# Refining a minibinder against a DUF4062 protein

The target is a DUF4062 domain-containing protein from Clostridium algidicarnis.

Target sequence: MKGCVLMIFRPRIFISSTLSENLNVRSEIETFFLSIGAEAMLYEKNLTPSVNIMTYRKDILDADFIIFTVKSQYGNRTEAGISGTHEELQIALEANIPKHVYIKLEDGESDAKELIEEIDNNKISYYYFKDDEGLLKRIKETTFTIAKEIMLKKVEDAQLPKVLLKR

Starting binder sequence: NRNDEGLTPEERYMNAVEDLLEKSEEIDSGGPTDPNYIAAFALMNRIAILRVEYLEDKRRRAQ

Computed backbone of the complex, before any changes:
Amino acid sequence: MKGCVLMIFRPRIFISSTLSENLNVRSEIETFFLSIGAEAMLYEKNLTPSVNIMTYRKDILDADFIIFTVKSQYGNRTEAGISGTHEELQIALEANIPKHVYIKLEDGESDAKELIEEIDNNKISYYYFKDDEGLLKRIKETTFTIAKEIMLKKVEDAQLPKVLLKR
Amino acid sequence: NRNDEGLTPEERYMNAVEDLLEKSEEIDSGGPTDPNYIAAFALMNRIAILRVEYLEDKRRRAQ
């Protein structure tokens, strides 16, 4: 069959969270999205000579959706003066990339207060979870909402009449 | 009126987006299931194809 390229919907989901707290669950999230025909973008799997801020920023800007997970740690500050997760949030906000935030319920004081405050200040909706099993469950439960937000963003970018988009 | 015969690429795309919005209301009231995931991705794949056709038609008309 020749001459017609069938474009299959394969969303690219960027996963933003501290590696120190989340390495295993990031892999589980990747496995889930692959199982439903999406693609997860993980920083730790793209550690080549091109892993600099320009390549990193390009991966975020190319994402169709971003999942942020926030636990107790703010993360190590980069040379930009803020954590990697915090910088990724700022890039996503600047580029108006669809996003969900998942925040762990903590009993104690959180080092991630600055990040949570920026999430609140920007009116970003978030979901709570208690542990990694609960995080994965919440992501699975919100998968259709993720897919819908991706597709509605693509419709908006194609400049169809907005009155149809607000049904 | 979901018959695509005689529709422009824009109309086909818009109708598929309307189908997504309607399906979204069904899923929101019933919660996620395996058939709902399959239905959602099938619809998204169709919309992605129609989006390509719409953008190509729009580019062609702009020439």

Every structure and binding effect described here is computed rather than measured.

## 1. Ile47Lys/Tyr54Arg

On the binder's second helix, Ile47 rests against the target's Met151, and Tyr54 against its Ala158 and Leu160. Would you estimate that Ile47Lys/Tyr54Arg strengthens, weakens or preserves binding?

It weakens predicted binding, so the starting design remains the running best. The candidate has no reliable modelled position, but placing positive charges against nonpolar target residues is a likely cost.

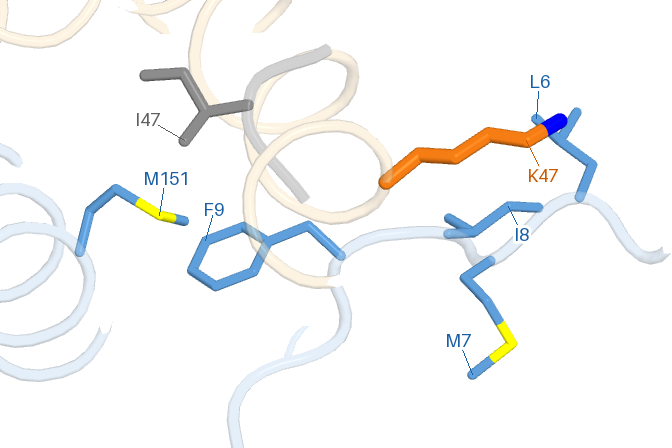
Ile47Lys near the target's Phe9 and Met151, with the old side chain gray, the new one orange and target residues blue. In every panel, a dashed line is a polar contact in that particular model; the text follows the consensus of the predictions, so the two can differ.

## 2. Asn45Val/Lys58Leu

Also on helix 2, Asn45 and Lys58 hydrogen-bond to the target backbone at Phe9 and Ala158, respectively. Following Asn45Val/Lys58Leu, how does the binder compare with the running best?

It is predicted to bind worse and is set aside. Its placement is uncertain, but valine and leucine side chains cannot form hydrogen bonds, which may explain the decline.

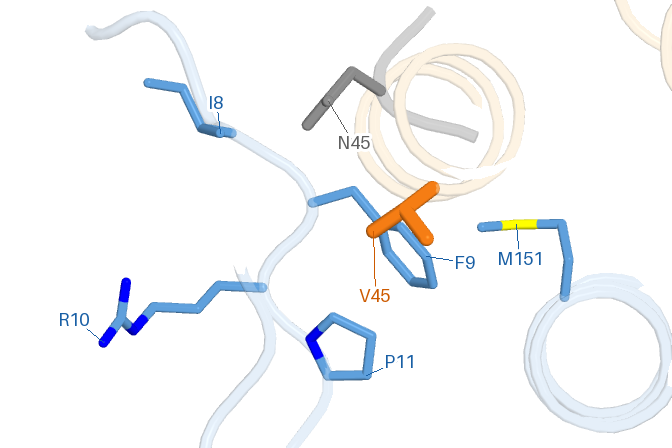
Asn45Val beside the target's Ile8, Phe9 and Arg10.

## 3. Ala48Val/Arg51Gln

In helix 2, Ala48 touches the target's Phe9, while Arg51 lies along the target's Lys154 and hydrogen-bonds to its backbone. What consequence does Ala48Val/Arg51Gln have for binding?

Computed binding becomes weaker, and neither mutation is kept. With no dependable structure, we can only infer that branched valine crowds the target's ring, or that glutamine falls short of the backbone arginine reaches.

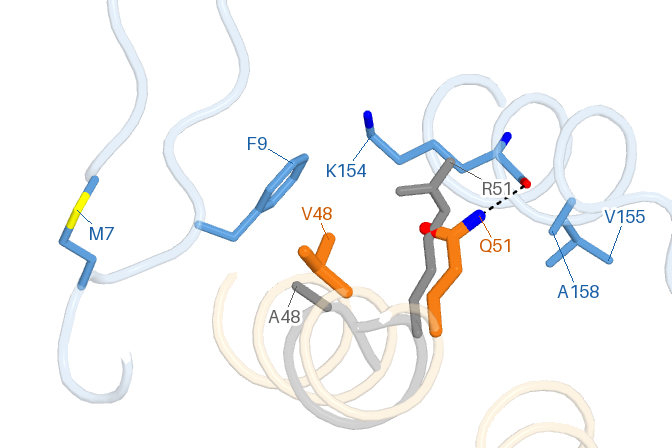
Ala48Val/Arg51Gln with the target's Phe9, Lys154 and Ala158.

## 4. Tyr13Met/Ile47Asn

Tyr13, on the binder's first helix, covers the target's Val155 and Leu160, and Ile47 on the second meets the target's Met151. How does Tyr13Met/Ile47Asn stack up against the running best?

It falls behind in predicted binding and is dropped. Its contacts are unresolved, though losing an aromatic ring and putting a polar amide beside methionine could each erode hydrophobic packing.

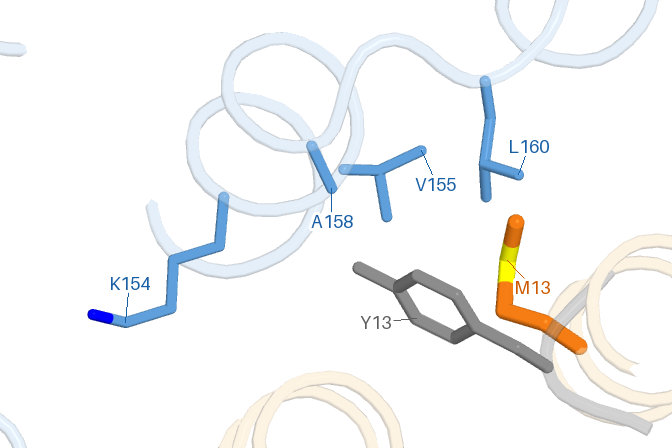
Tyr13Met near the target's Val155, Ala158 and Leu160.

## 5. Leu21Asn/Tyr54Lys

Leu21 in helix 1 contacts the target's Leu152, and Tyr54 in helix 2 leans on its Ala158 and Leu160. Is your best guess that Leu21Asn/Tyr54Lys strengthens, weakens or preserves binding?

It weakens binding, by this prediction, and the running best stands. No clear arrangement emerges, but both mutations offer water-loving groups to a surface that probably prefers hydrophobic partners.

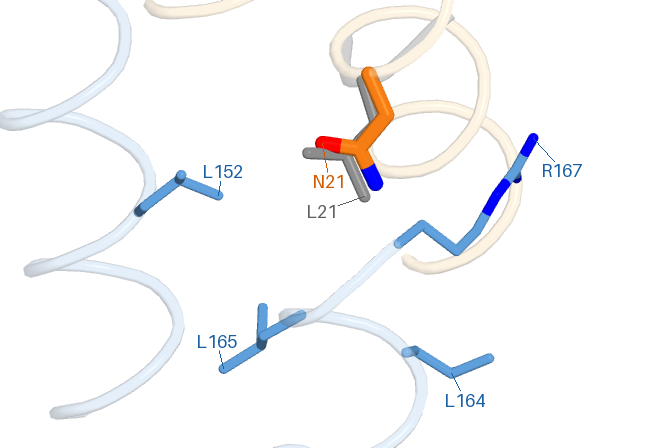
Leu21Asn among the target's Leu152, Leu164, Leu165 and Arg167.

## 6. Glu18Phe/Ala40Ile

Glu18 in helix 1 forms a salt bridge with the target's Arg167, and Ala40 in helix 2 sits against its Phe144. After Glu18Phe/Ala40Ile, how does binding compare with the running best?

Modelled binding is worse, and the pair is discarded. The complex cannot be modelled reliably. Phenylalanine cannot keep the salt bridge, and isoleucine may be too large for alanine's space, so either could be responsible.

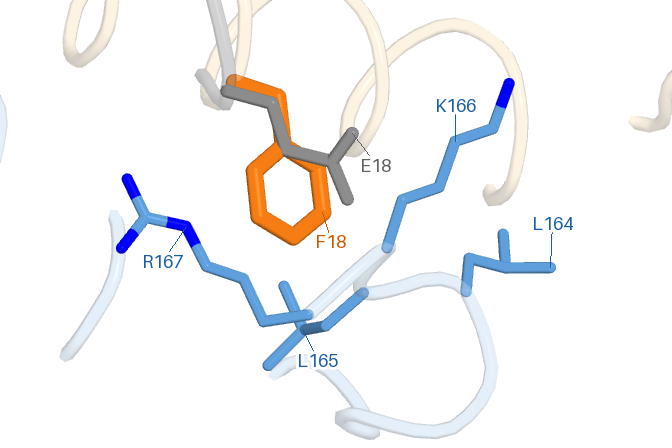
Glu18Phe beside the target's Leu164, Leu165 and Arg167.

## 7. Val17Ser/Leu21Phe

A turn apart on helix 1, Val17 and Leu21 touch the target's Val155 and Leu152, respectively. What does Val17Ser/Leu21Phe do to binding?

Binding is expected to weaken, so the starting design stays. The candidate finds no convincing fit. Serine may supply too little nonpolar surface, while a rigid ring may not fit where leucine does.

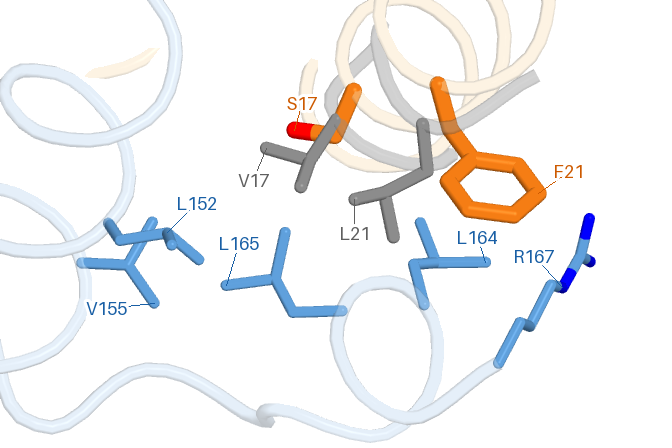
Val17Ser/Leu21Phe with the target's Leu152, Val155 and Leu165.

## 8. Glu18Leu/Asn45Asp

The binder's Glu18 pairs with the target's Arg167, and its Asn45 hydrogen-bonds to the target backbone at Phe9. Where does Glu18Leu/Asn45Asp stand against the running best?

It comes out ahead in predicted binding and becomes the running best. Leu18 meets the target's Leu165, while Asp45 touches the target's Met7 and hydrogen-bonds to its backbone at Ile8 and Phe9. Elsewhere, binder Val17 gains contact with target Met151 and Leu165, and binder Ala48 with target Ile8.

A carboxylate readily accepts hydrogen bonds from backbone NH groups, which probably suits this target loop, and leucine's hydrophobic contact may repay the lost salt bridge. Their contributions cannot be separated.

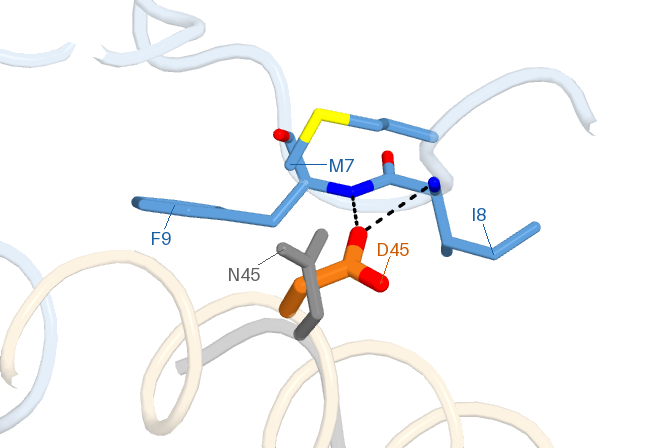
Asn45Asp alongside the target's Met7, Ile8 and Phe9.

## 9. Phe41Leu/Met44Ile

On helix 2, Phe41 and Met44 both contact the target's Phe9 and Ala147, and Phe41 also reaches its Ile36. Do you expect Phe41Leu/Met44Ile to strengthen, weaken or preserve binding?

It weakens predicted binding greatly and is not kept. No trustworthy structure results, but leucine covers less surface than phenylalanine, and isoleucine lacks methionine's flexible reach, so gaps may open in the interface.

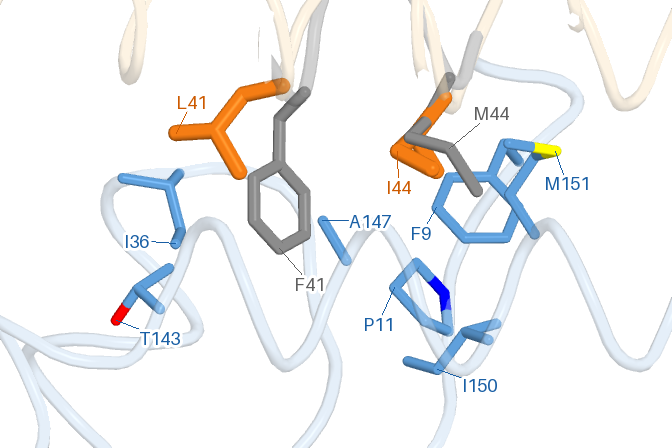
Phe41Leu/Met44Ile near the target's Phe9, Ile36 and Ala147.

## 10. Ser24Gln/Tyr37Gln

Ser24 in helix 1 nestles against the target's Phe144 and Lys148. Tyr37 in helix 2 touches the target's Thr143 and hydrogen-bonds to its backbone at Lys140 and Glu141. Following Ser24Gln/Tyr37Gln, how does the binder compare with the running best?

It is computed to bind far worse and is abandoned. Its geometry is uncertain, but glutamine could be too bulky to replace serine and too short to replace tyrosine.

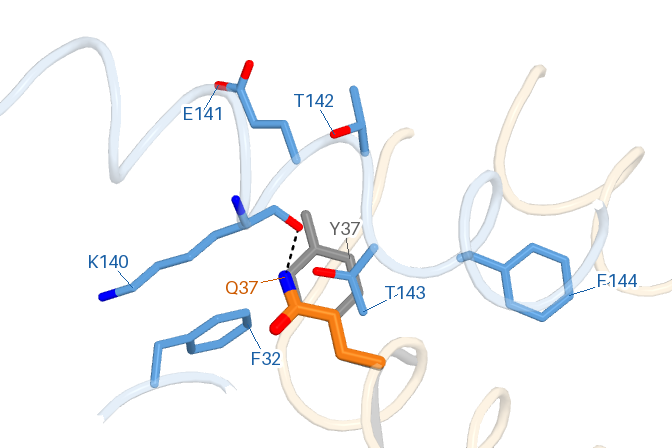
Tyr37Gln with the target's Lys140, Glu141 and Thr143.

## 11. Glu10Thr/Ile27Leu

At opposite ends of helix 1, Glu10 touches the target's Leu160 and Ile27 its Phe144. What effect does Glu10Thr/Ile27Leu have on binding?

Predicted binding becomes much weaker, leaving the running best in place. There are no reliable contacts to explain so large a drop, though threonine's shorter reach or leucine's different branching might matter.

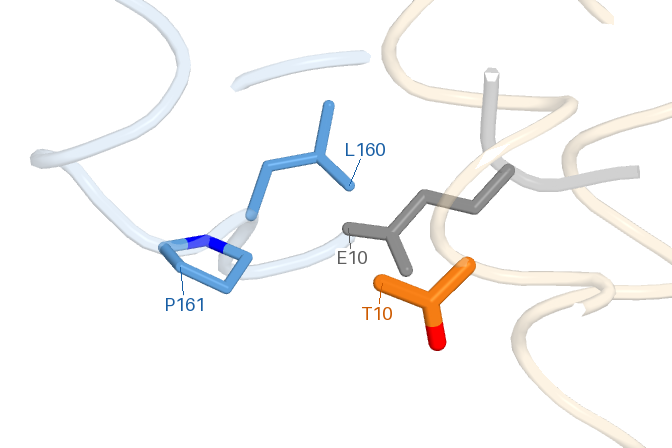
Glu10Thr beside the target's Leu160 and Pro161.

## 12. Tyr13Phe/Met14Ala

In helix 1, Tyr13 lies against the target's Val155 and Leu160, and Met14 against its Leu160 and Leu164. How does Tyr13Phe/Met14Ala measure up to the running best?

It is far ahead in predicted binding, and both mutations carry forward. Phe13 keeps tyrosine's partners and adds the target's Ala158, while Ala14 retains methionine's. Binder Val17 and Leu20 lose contact with target Met151, and binder Tyr37 with target Thr143, but binder Phe41 gains target Phe144.

Shedding a hydroxyl and a long side chain may let the helix settle more comfortably on this nonpolar patch, although the contacts alone do not explain the size of the gain.

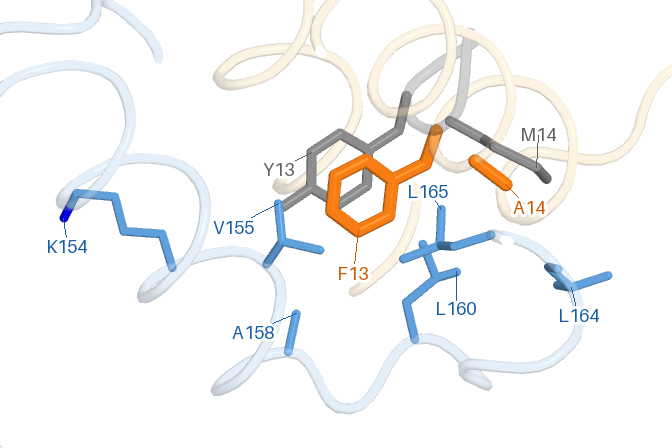
Tyr13Phe/Met14Ala with the target's Val155, Ala158, Leu160 and Leu164.

## 13. Arg51Tyr/Lys58His

Along helix 2, Arg51 hydrogen-bonds to the target backbone at Lys154, while Lys58 bonds to that backbone at Ala158 and also to the target's Gln159. With Arg51Tyr/Lys58His, how does binding compare with the running best?

It is far worse in the prediction, so both originals stay. The candidate cannot be placed with confidence. Rings are probably poor substitutes for long, flexible donors reaching toward backbone carbonyls.

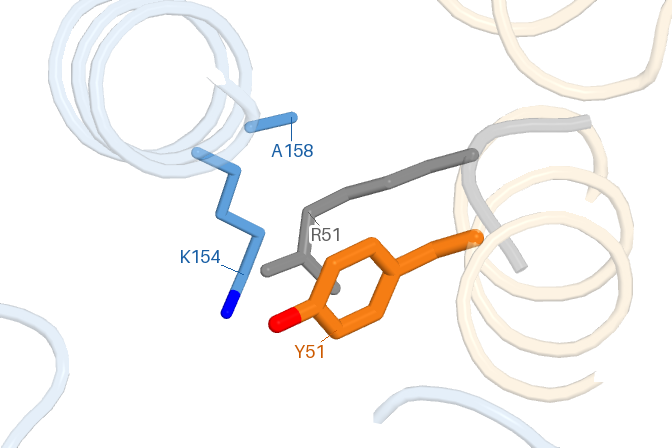
Arg51Tyr near the target's Lys154 and Ala158.

## 14. Glu25Trp/Ile47Tyr

Glu25 in helix 1 has no consistent target partner, and Ile47 in helix 2 contacts the target's Met151. What consequence does Glu25Trp/Ile47Tyr have for binding?

Modelled binding becomes weaker, and the candidate is dropped. Trp25 finds no lasting contact, while Tyr47 meets the target's Lys154 and hydrogen-bonds to its backbone. The binder shifts: its Val17 gains target Ala158 and Leu160, and its Leu20 regains target Met151, but its Phe13, Ala14 and Leu21 lose target Val155, Leu160 and Leu152, respectively. The disturbed packing apparently outweighs the new bond.

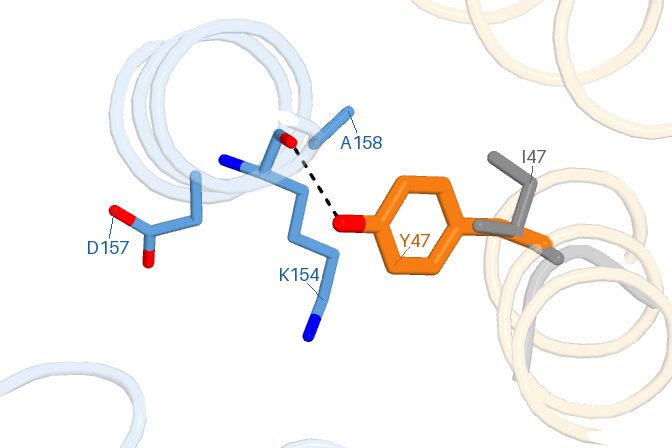
Ile47Tyr with the target's Lys154, Asp157 and Ala158.

## 15. Asp45Ala/Tyr54Lys

On helix 2, Asp45 hydrogen-bonds to the target backbone at Phe9. Tyr54 does so at Gln159 while covering the target's Ala158 and Leu160. How does Asp45Ala/Tyr54Lys stack up against the running best?

It lands far behind in predicted binding and is discarded. No settled arrangement is available, but alanine removes a hydrogen-bond acceptor and lysine an aromatic face. Earlier losses involving these positions suggest both matter, though neither is tested alone.

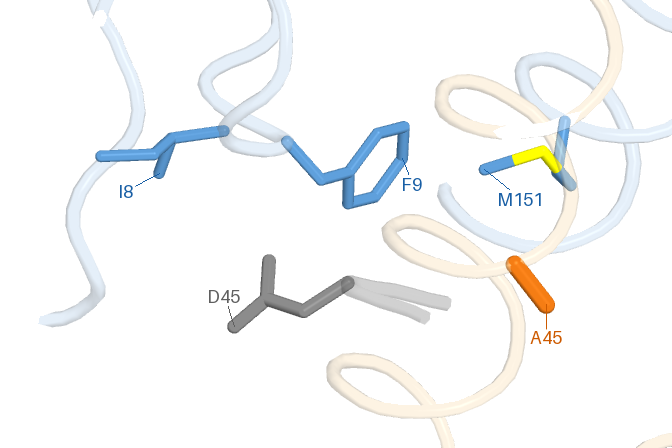
Asp45Ala near the target's Ile8, Phe9 and Met151.

## 16. Glu25Asp/Phe41Tyr

Glu25 in helix 1 still lacks a stable partner, while Phe41 in helix 2 touches the target's Phe144 and Ala147. Would you estimate that Glu25Asp/Phe41Tyr strengthens, weakens or preserves binding?

It strengthens predicted binding and becomes the running best. Asp25 forms a salt bridge with the target's Arg167. Tyr41 contacts the target's Val5, Leu6 and Phe144 and hydrogen-bonds to the Phe144 backbone, and binder Asp45 gains contact with target Ile8.

The shorter acid may position its charge better, while tyrosine keeps a ring and adds a hydrogen-bond donor. Either or both could supply the gain.

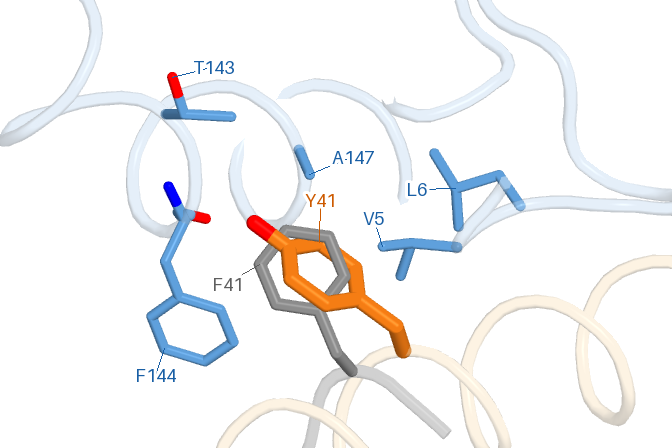
Phe41Tyr among the target's Val5, Leu6, Phe144 and Ala147.

## 17. Arg51Lys/Lys58Ala

The binder's Arg51 still hydrogen-bonds to the backbone of target Lys154, and its Lys58 to target Gln159 and the Ala158 backbone. Following Arg51Lys/Lys58Ala, how does the binder compare with the running best?

It is predicted to bind far worse and is not adopted. Lys51 only grazes the target's Ala158, and Ala58 makes no persistent contact. The binder moves, separating its Tyr41 from target Val5 and its Ala48 from target Phe9. Keeping a positive charge at position 51 seems insufficient when these hydrogen bonds disappear.

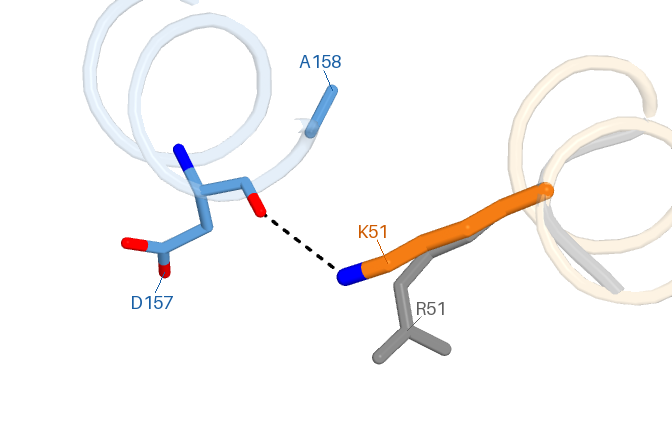
Arg51Lys beside the target's Asp157 and Ala158.

## The resulting design and its lessons

The best design overall is candidate 16, which carries Tyr13Phe/Met14Ala/Glu18Leu/Glu25Asp/Phe41Tyr/Asn45Asp and is predicted to bind far better than the start.

Final binder sequence: NRNDEGLTPEERFANAVLDLLEKSDEIDSGGPTDPNYIAAYALMDRIAILRVEYLEDKRRRAQ

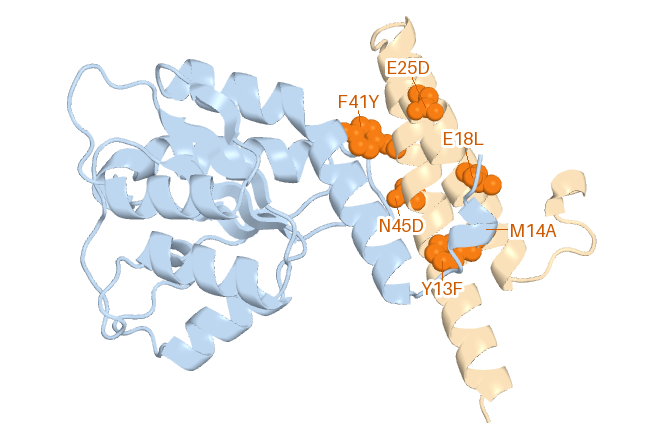
The whole final complex, with the target pale blue, the binder pale orange and side chains that differ from the start as orange spheres.

Because mutations come in pairs, preferences at single positions are inferences. On helix 1, the predictions favor a nonpolar face of Phe13, a small Ala14, Val17, Leu18 and Leu21 against the target's Leu152, Val155, Leu160, Leu164 and Leu165, with a short acid at position 25 facing the target's Arg167.

Around the target's Phe9, Phe144 and Met151, they favor small binder residues at 24, 40 and 48, tyrosines at 37 and 41, flexible methionine at 44, and isoleucines at 27 and 47. They also favor side chains that hydrogen-bond to the target backbone: the binder's Asp45 as an acceptor for the target loop from Met7 to Phe9, and its Tyr41, Arg51, Tyr54 and Lys58 for target Phe144, Lys154, Gln159 and Ala158, respectively.

The predictions disfavor candidates that put polar or charged groups at binder positions 17, 21 or 47, enlarge the small residues, remove the aromatic rings, or replace the long donors at 51 and 58.